# Designing a nanobody against a YlxR domain protein

The target is a small YlxR domain-containing protein from the bacterial family Microbacteriaceae. The site is a largely helical surface where hydrophobic side chains lie among charged ones.

Target sequence: MVPVRTCVACRERAARTELLRVVVHEDRLVVDDRAVLPGRGAWVHPTVHCLDRAVTRGFLLRALRVSGKPDISPLENRLKKLMDN

Starting nanobody: EVQLVESGGGLVQPGRSLTLSCAASGFDVYISSMGWYRQAPGKQRELVAAIGLVIIEYADSVKGRFTISRDNAKNSIYLQMNSLRPEDTALYYCAREVNDEDGEEITYWGQGTQVTVSS

Backbone model:
């Protein structure tokens, strides 16, 4: 059995290995590449479309149950790297 | 409460430029899906330009002439409209698009600002 998760942006199910785990860590939205950081995580396809929508449509902060304004710079930097390729 | 206030519309001659502004309150424009739509009399409202965190999209009819931008400090978006044509005449709406917890799309609209391009 392969662990399956749902992408918060497109709502499609995928193997966990096909998705990125995003968490709030020290008031920042970070990509937990090794899935080792504590706390609630949200899963998103590693594509510009899904990551951008996850932030801008409210999916990500709702899934993480964030009530404040975390720093999104780490996630934004990952998006920019994806756009360069 | 979510509020969107457009400004900058007016009457201009073909080939001229206008800048539309949309001041937002009740949410952060910076992390929001925002856009400009337009509606000519008797026609359906159509997307003109959209801006996300890094993604920007334009309708084919305005590519190369219109530019959407965001100013996070003023919590505002803009539409720079160059080389205006009579076909650009419409009521222009600022919009915010989000999804609720059921995944349903919700669009918040401003009241619109009129752009009229006439010789």
């Amino acid at each position: 059995m392969v662990p399956v998760r749902t992408c918060v942006a497109c709502r499609e199910r995928a193997a966990r290995t096909e998705l990125l785990r995003v968490v709030v860590h020290e008031d920042r939205l970070v990509v937990d590449d090794r899935a080792v950081l504590p706390g609630r995580g949200a899963w998103v396809h590693p594509t510009v479309h899904c990551l951008d929508r996850a932030v801008t449509r409210g999916f990500l902060l709702r899934a993480l149950r964030v009530s404040g304004k975390p720093d999104i710079s780490p996630l934004e930097n990952r998006l920019k790297k994806l756009m360069d390729n | 409460e979510v509020q969107l206030v457009e400004s900058g519309g007016g009457l201009v001659q073909p080939g001229r430029s206008l800048t539309l502004s949309c001041a937002a309150s009740g949410f952060d424009v910076y992390i929001s899906s925002m856009g400009w739509y337009r509606q000519a009399p008797g026609k359906q409202r159509e997307l003109v330009a959209a801006i996300g965190l890094v993604i920007i999209e334009y309708a084919d009819s305005v590519k190369g002439r219109f530019t959407i931008s965001r100013d996070n400090a003023k919590n505002s978006i803009y539409l720079q409209m160059n080389s205006l044509r009579p076909e650009d005449t419409a009521l222009y709406y600022c919009a915010r698009e989000v999804n609720d917890e059921d995944g349903e799309e919700i669009t918040y609209w401003g009241q619109g600002t009129q752009v009229t391009v006439s010789s």

Residues are numbered sequentially along each chain, not by an antibody scheme. Of the nanobody's three binding loops, CDR1 lies against target V55, T56, K69, I72 and E76, CDR2 covers the area around target D52, L79 and M83, and CDR3 meets target R57, F59 and R62. Every structure and binding outcome here is computed, not measured.

Each variant is built on the template, meaning the best design so far. Substitutions are always in the nanobody.

1. D28→Q replaces a CDR1 aspartate that rests against target K69 and forms a salt bridge with it. The predicted effect is neutral, so the template is unchanged. Glutamine still touches that lysine and hydrogen-bonds to the backbone of target G68, while nanobody Y30 gains a bond to the backbone of target P70. These bonds may offset the lost charge pair.

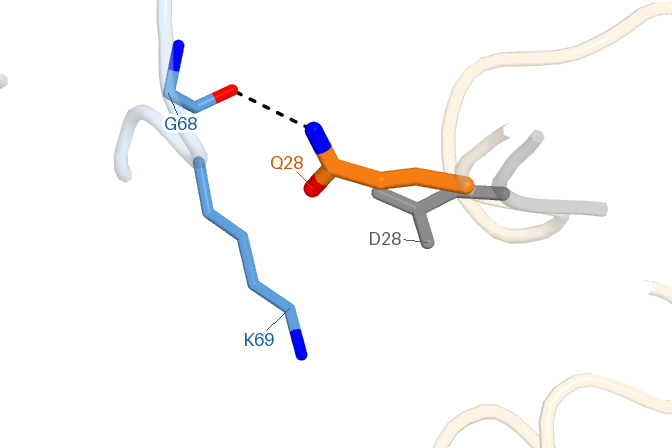
D28→Q beside target G68 and K69, with the old side chain in gray, the new one in orange and target residues in blue. Dashes in these pictures mark polar contacts in a single prediction; the text follows the consensus of the predictions, so the two can differ.

2. L53→I changes a CDR2 leucine that contacts target V55, I72 and L79 and bonds through its backbone to target D52. The predicted effect is positive, and this variant becomes the template. Isoleucine keeps those interactions and adds packing against target D52, T56 and E76. It branches closer to the backbone than leucine does, which probably fits this stretch of helical surface more closely.

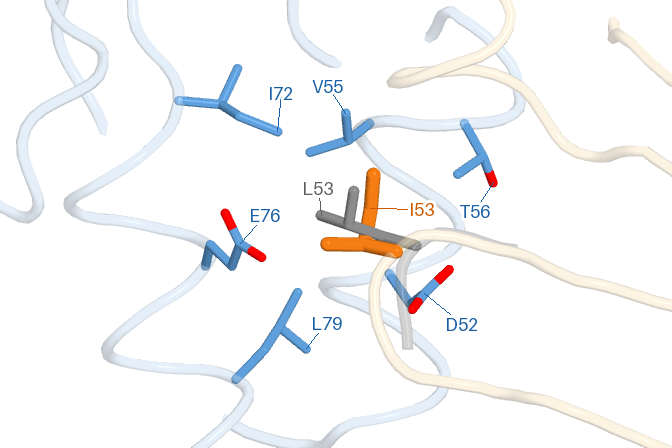
L53→I among target D52, V55, T56, I72, E76 and L79.

3. D28→Q, I31→N, V98→Y and N99→A come together. In CDR1, D28 pairs with target K69, and I31 contacts target V55 and I72. In CDR3, V98 leans on target R57, while N99 touches target F59 and hydrogen-bonds to target R57 and R62. The predicted effect is strongly negative. Q28 loses the salt bridge, N31 only grazes the target, Y98 extends to target G58, and A99 keeps its backbone bonds but lacks the side-chain one. Lost hydrophobic packing at position 31 is a plausible cause, though it is not isolated.

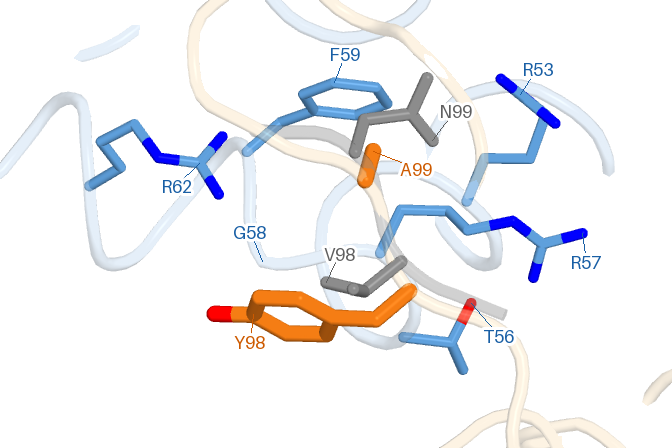
N99→A and V98→Y near target R57, G58, F59 and R62.

4. S33→A removes the hydroxyl from a CDR1 serine that, in the template, only brushes target T56 and R57. With a neutral predicted effect, it is not carried forward. Alanine settles against target T56 and makes a backbone-to-backbone hydrogen bond with it, suggesting that the hydroxyl is dispensable.

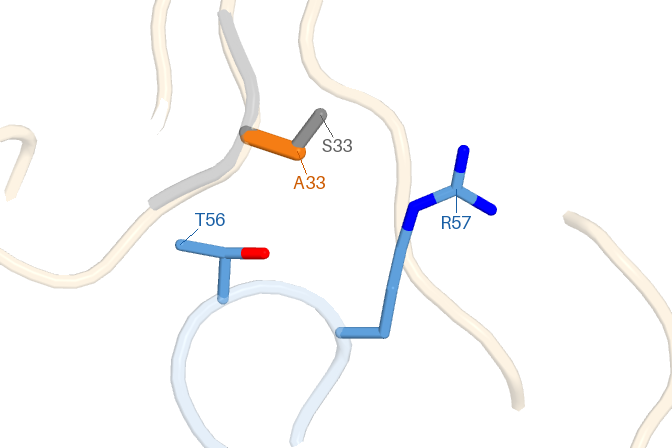
S33→A beside target T56 and R57.

5. I53→L, I55→L, V98→A and N99→D span two loops. I53 sits among target V55, T56, I72 and L79, I55 contacts target V48 and D52, and V98 and N99 both engage target R57. Together their predicted effect is strongly negative. L53 gives up packing against target D52 and T56, while L55 keeps the same partners. At target R57, A98 trades packing for a backbone bond, D99 forms a salt bridge but loses the backbone pairing, and nanobody E97 loses its salt bridge. Either loop could be responsible.

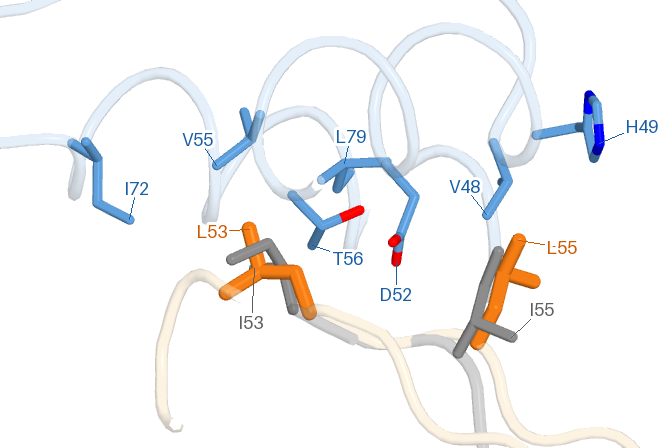
I53→L and I55→L with target V48, D52, V55, T56, I72 and L79.

6. S33→D puts a negative charge where serine lightly touches target T56 and R57. Here the predicted effect is negative. Aspartate lies against target R57 and forms a salt bridge, so the contacts alone do not explain the result. Nanobody E97 and E105 already pair with that arginine, and another carboxylate may crowd like charges together.

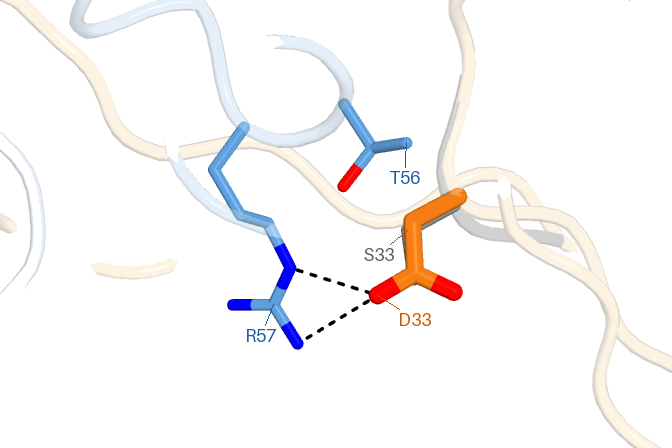
S33→D beside target T56 and R57.

7. N99→W enlarges the CDR3 asparagine that bonds to target R57 through both backbone and side chain. A strongly negative predicted effect follows. Tryptophan still contacts target R57 and F59 and keeps the backbone bond to target R62, but both hydrogen bonds to R57 disappear. Nanobody V98 and E105 also lose their hold on that arginine, suggesting that the bulky ring displaces the loop.

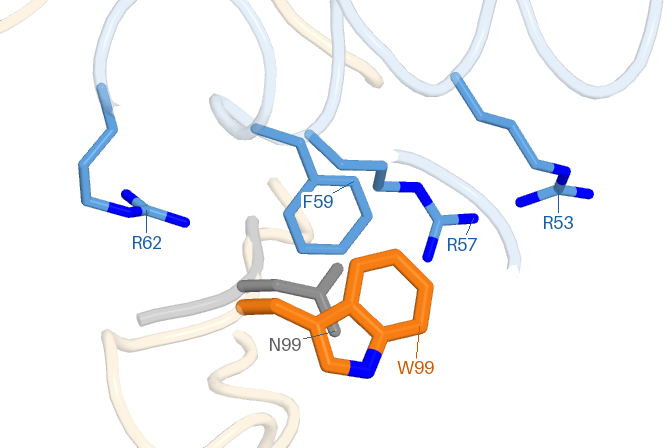
N99→W with target R53, R57, F59 and R62.

8. V54→L lengthens a CDR2 valine that rests on target L79 and M83 and bonds through its backbone to target D52. The predicted effect is strongly negative. Leucine keeps these partners and reaches target K80, but nanobody I53 loses its packing against target D52, as does nanobody N99 against target R57. Leucine's shape may nudge the wider interface out of position.

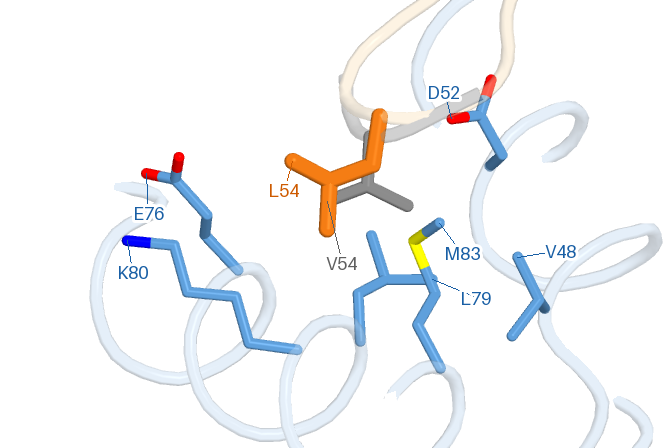
V54→L near target D52, L79, K80 and M83.

9. S33→N, I55→Y, V98→Q and E101→Y involve all three loops. S33 skims target T56 and R57, I55 contacts target V48 and D52, V98 meets target R57, and E101 lies against target R62. The combination has a strongly negative predicted effect. The nanobody cannot be placed reliably on the target, so there are no new contacts to interpret and no single substitution to blame.

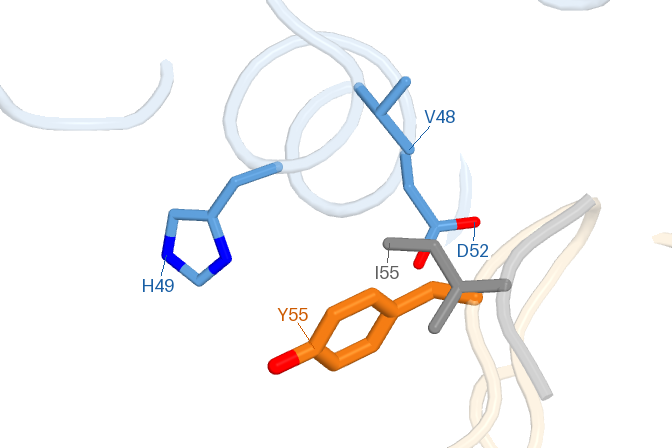
I55→Y with target V48, H49 and D52.

10. V54→L, E97→S, N99→D and E101→D alter the valine on target L79 and M83, two partners of target R57, and the glutamate beside target R62. Their predicted effect is strongly negative. D99 forms salt bridges with target R53 and R57, and D101 with target R62, while S97 merely touches target R57. Nanobody I55 loses its backbone bond to target D52. V54→L is damaging alone and may account for much of this, and the new charge pairs do not rescue it.

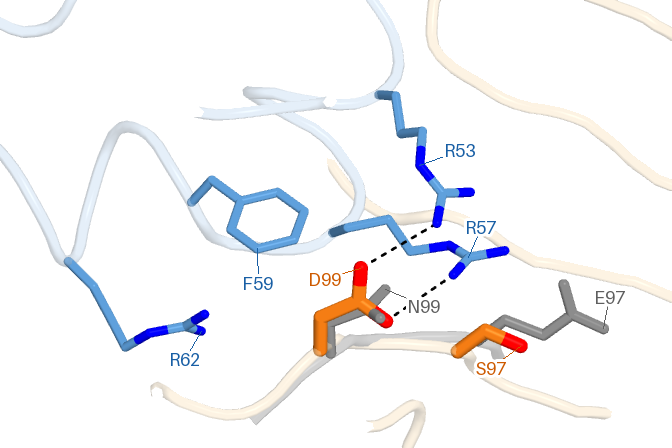
N99→D and E97→S with target R53, R57, F59 and R62.

11. N99→I puts a hydrophobic side chain in place of the asparagine that bonds to target R57 and touches target F59. The predicted effect is neutral, and the template keeps asparagine. Isoleucine preserves the backbone pairing with target R57 and lies against target G58, F59 and R62, with some contacts gained and others lost elsewhere. Packing can apparently stand in for the side-chain hydrogen bond.

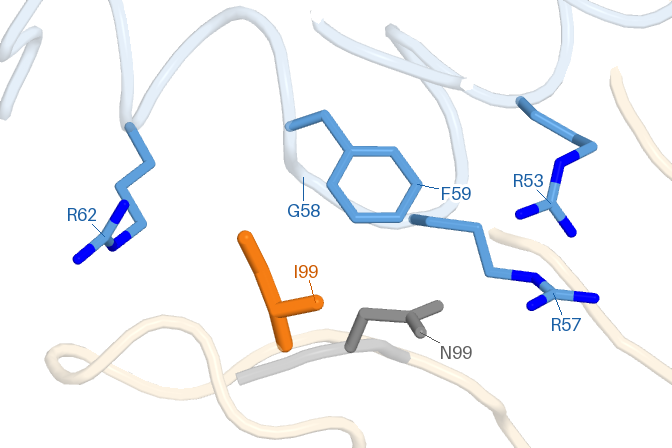
N99→I near target R57, G58, F59 and R62.

12. N99→D, now on its own, turns the amide that bonds to target R57 into a carboxylate. For this variant the predicted effect is strongly negative. Aspartate retains the backbone bonds and packing and makes a salt bridge with that arginine, so the contacts offer no explanation. One possibility is that stripping water from the charge costs more than the salt bridge returns. This substitution may also contribute to the outcomes of variants 5 and 10.

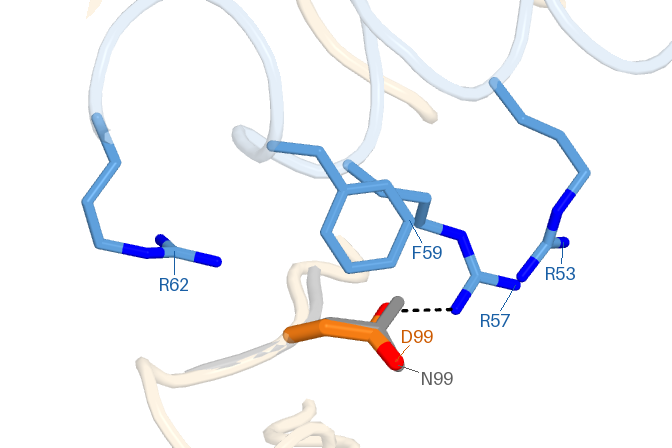
N99→D with target R53, R57, F59 and R62.

13. Y30→Q, S33→A, E97→T and G103→D change CDR1 and CDR3. Y30 contacts target I72 and bonds to target E76, S33 brushes target T56 and R57, E97 forms a salt bridge with target R57, and G103 has no steady partner. The predicted effect is positive, and all four enter the template. Q30 keeps only the contact with target I72, A33 gains packing and a backbone bond with target T56, T97 rests against target R57, and D103 grazes target R11 and F59. S33→A alone is neutral, so the gain probably involves the others, but none can be singled out.

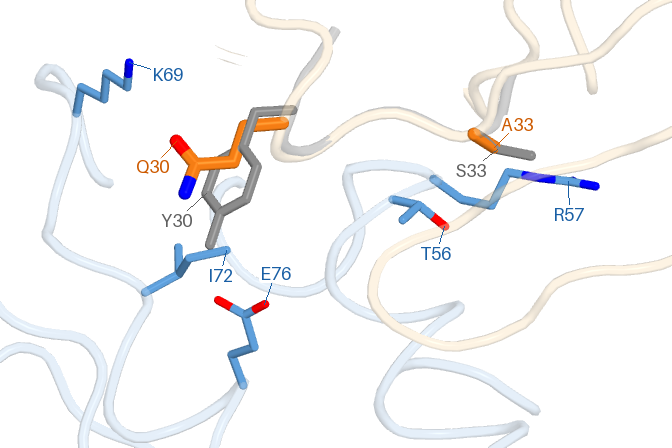
Y30→Q and S33→A with target T56, R57, K69, I72 and E76.

14. V54→I adds a carbon to the valine lying on target L79 and M83. Its predicted effect is neutral, so valine stays. Isoleucine reaches target K80 just as leucine does, so that contact is unlikely to be leucine's problem. Valine and isoleucine both branch at the beta carbon, and this may be the shape the position prefers.

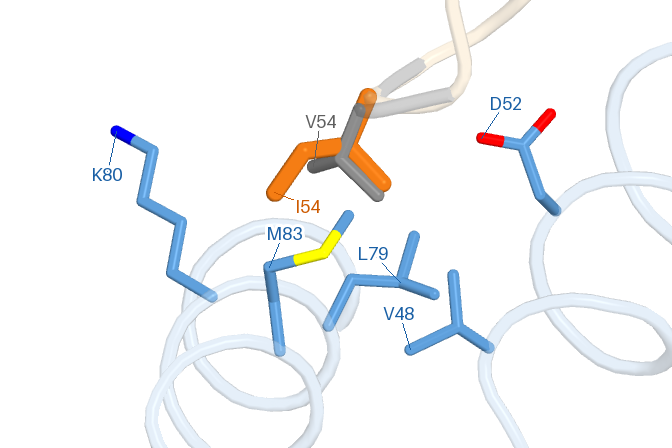
V54→I near target D52, L79, K80 and M83.

15. D28→E, I53→V, V54→A and N99→D lengthen the partner of target K69, shrink two CDR2 residues that contact target L79, and add a charge to the asparagine position beside target R57. The predicted effect is strongly negative. No trustworthy binding geometry emerges. N99→D is harmful by itself, and trimming the hydrophobic CDR2 side chains may add to the damage.

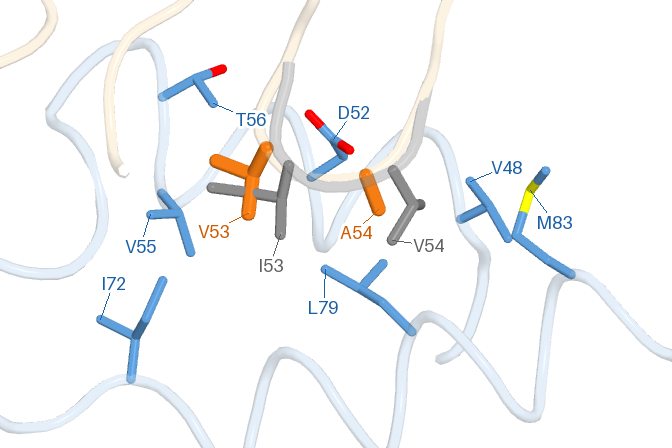
I53→V and V54→A, laid onto the template's pose, with target D52, V55, T56, I72, L79 and M83.

16. D28→W exchanges the aspartate paired with target K69 for a large aromatic residue. A positive predicted effect makes this the new template. Tryptophan lies against target G68 and K69, and nanobody I53 regains a contact with target I72 that had lapsed in the previous template. A broad ring covering the glycine and the lysine's hydrocarbon stem probably offers more than the salt bridge does.

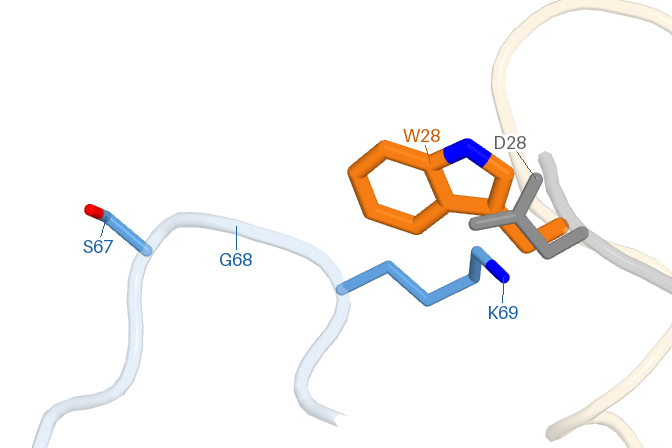
D28→W beside target S67, G68 and K69.

17. A33→S restores serine where alanine touches target T56 and pairs with its backbone. The predicted effect is neutral, and alanine is retained. Serine makes the same contacts, which agrees with variant 4 in suggesting that either small residue serves.

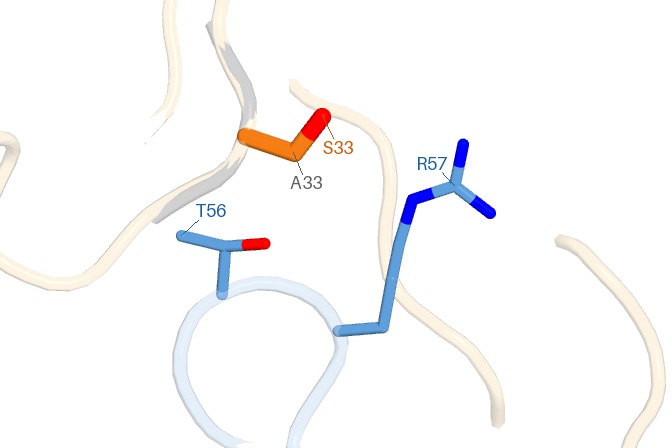
A33→S beside target T56 and R57.

The best design overall is variant 16, which carries D28→W, Y30→Q, S33→A, L53→I, E97→T and G103→D. Relative to the starting nanobody, their combined predicted effect is strongly positive, and the interface is modelled with confidence.

Final nanobody: EVQLVESGGGLVQPGRSLTLSCAASGFWVQISAMGWYRQAPGKQRELVAAIGIVIIEYADSVKGRFTISRDNAKNSIYLQMNSLRPEDTALYYCARTVNDEDDEEITYWGQGTQVTVSS

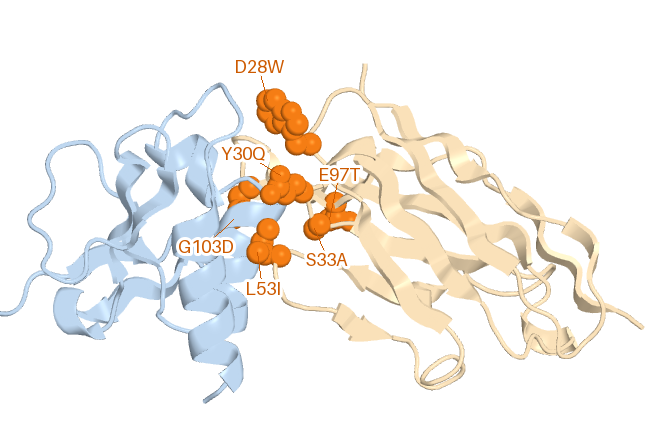
The final complex, with the target in pale blue, the nanobody in pale orange and side chains that differ from the start as orange spheres.

For this target, the predictions favor a hydrophobic CDR2. Nanobody I53, V54 and I55 cover target V48, V55, I72, L79 and M83 while their backbones bond to target D52. Shape matters here: isoleucine beats leucine at 53, and valine or isoleucine does far better than leucine at 54.

In CDR1, they favor tryptophan at 28 over target G68 and K69, and alanine or serine at 33 against target T56. The best design also keeps the hydrophobic I31, although that position is never changed alone.

CDR3 gathers around target R57, with T97 and V98 lying against it, E105 supplying a salt bridge, and residue 99 pairing with its backbone. The predictions favor a medium-sized, uncharged side chain at 99, either asparagine or isoleucine, and disfavor tryptophan there. They also argue against aspartate at 33 or 99: despite the target's nearby arginines, each forms a salt bridge and still weakens predicted binding.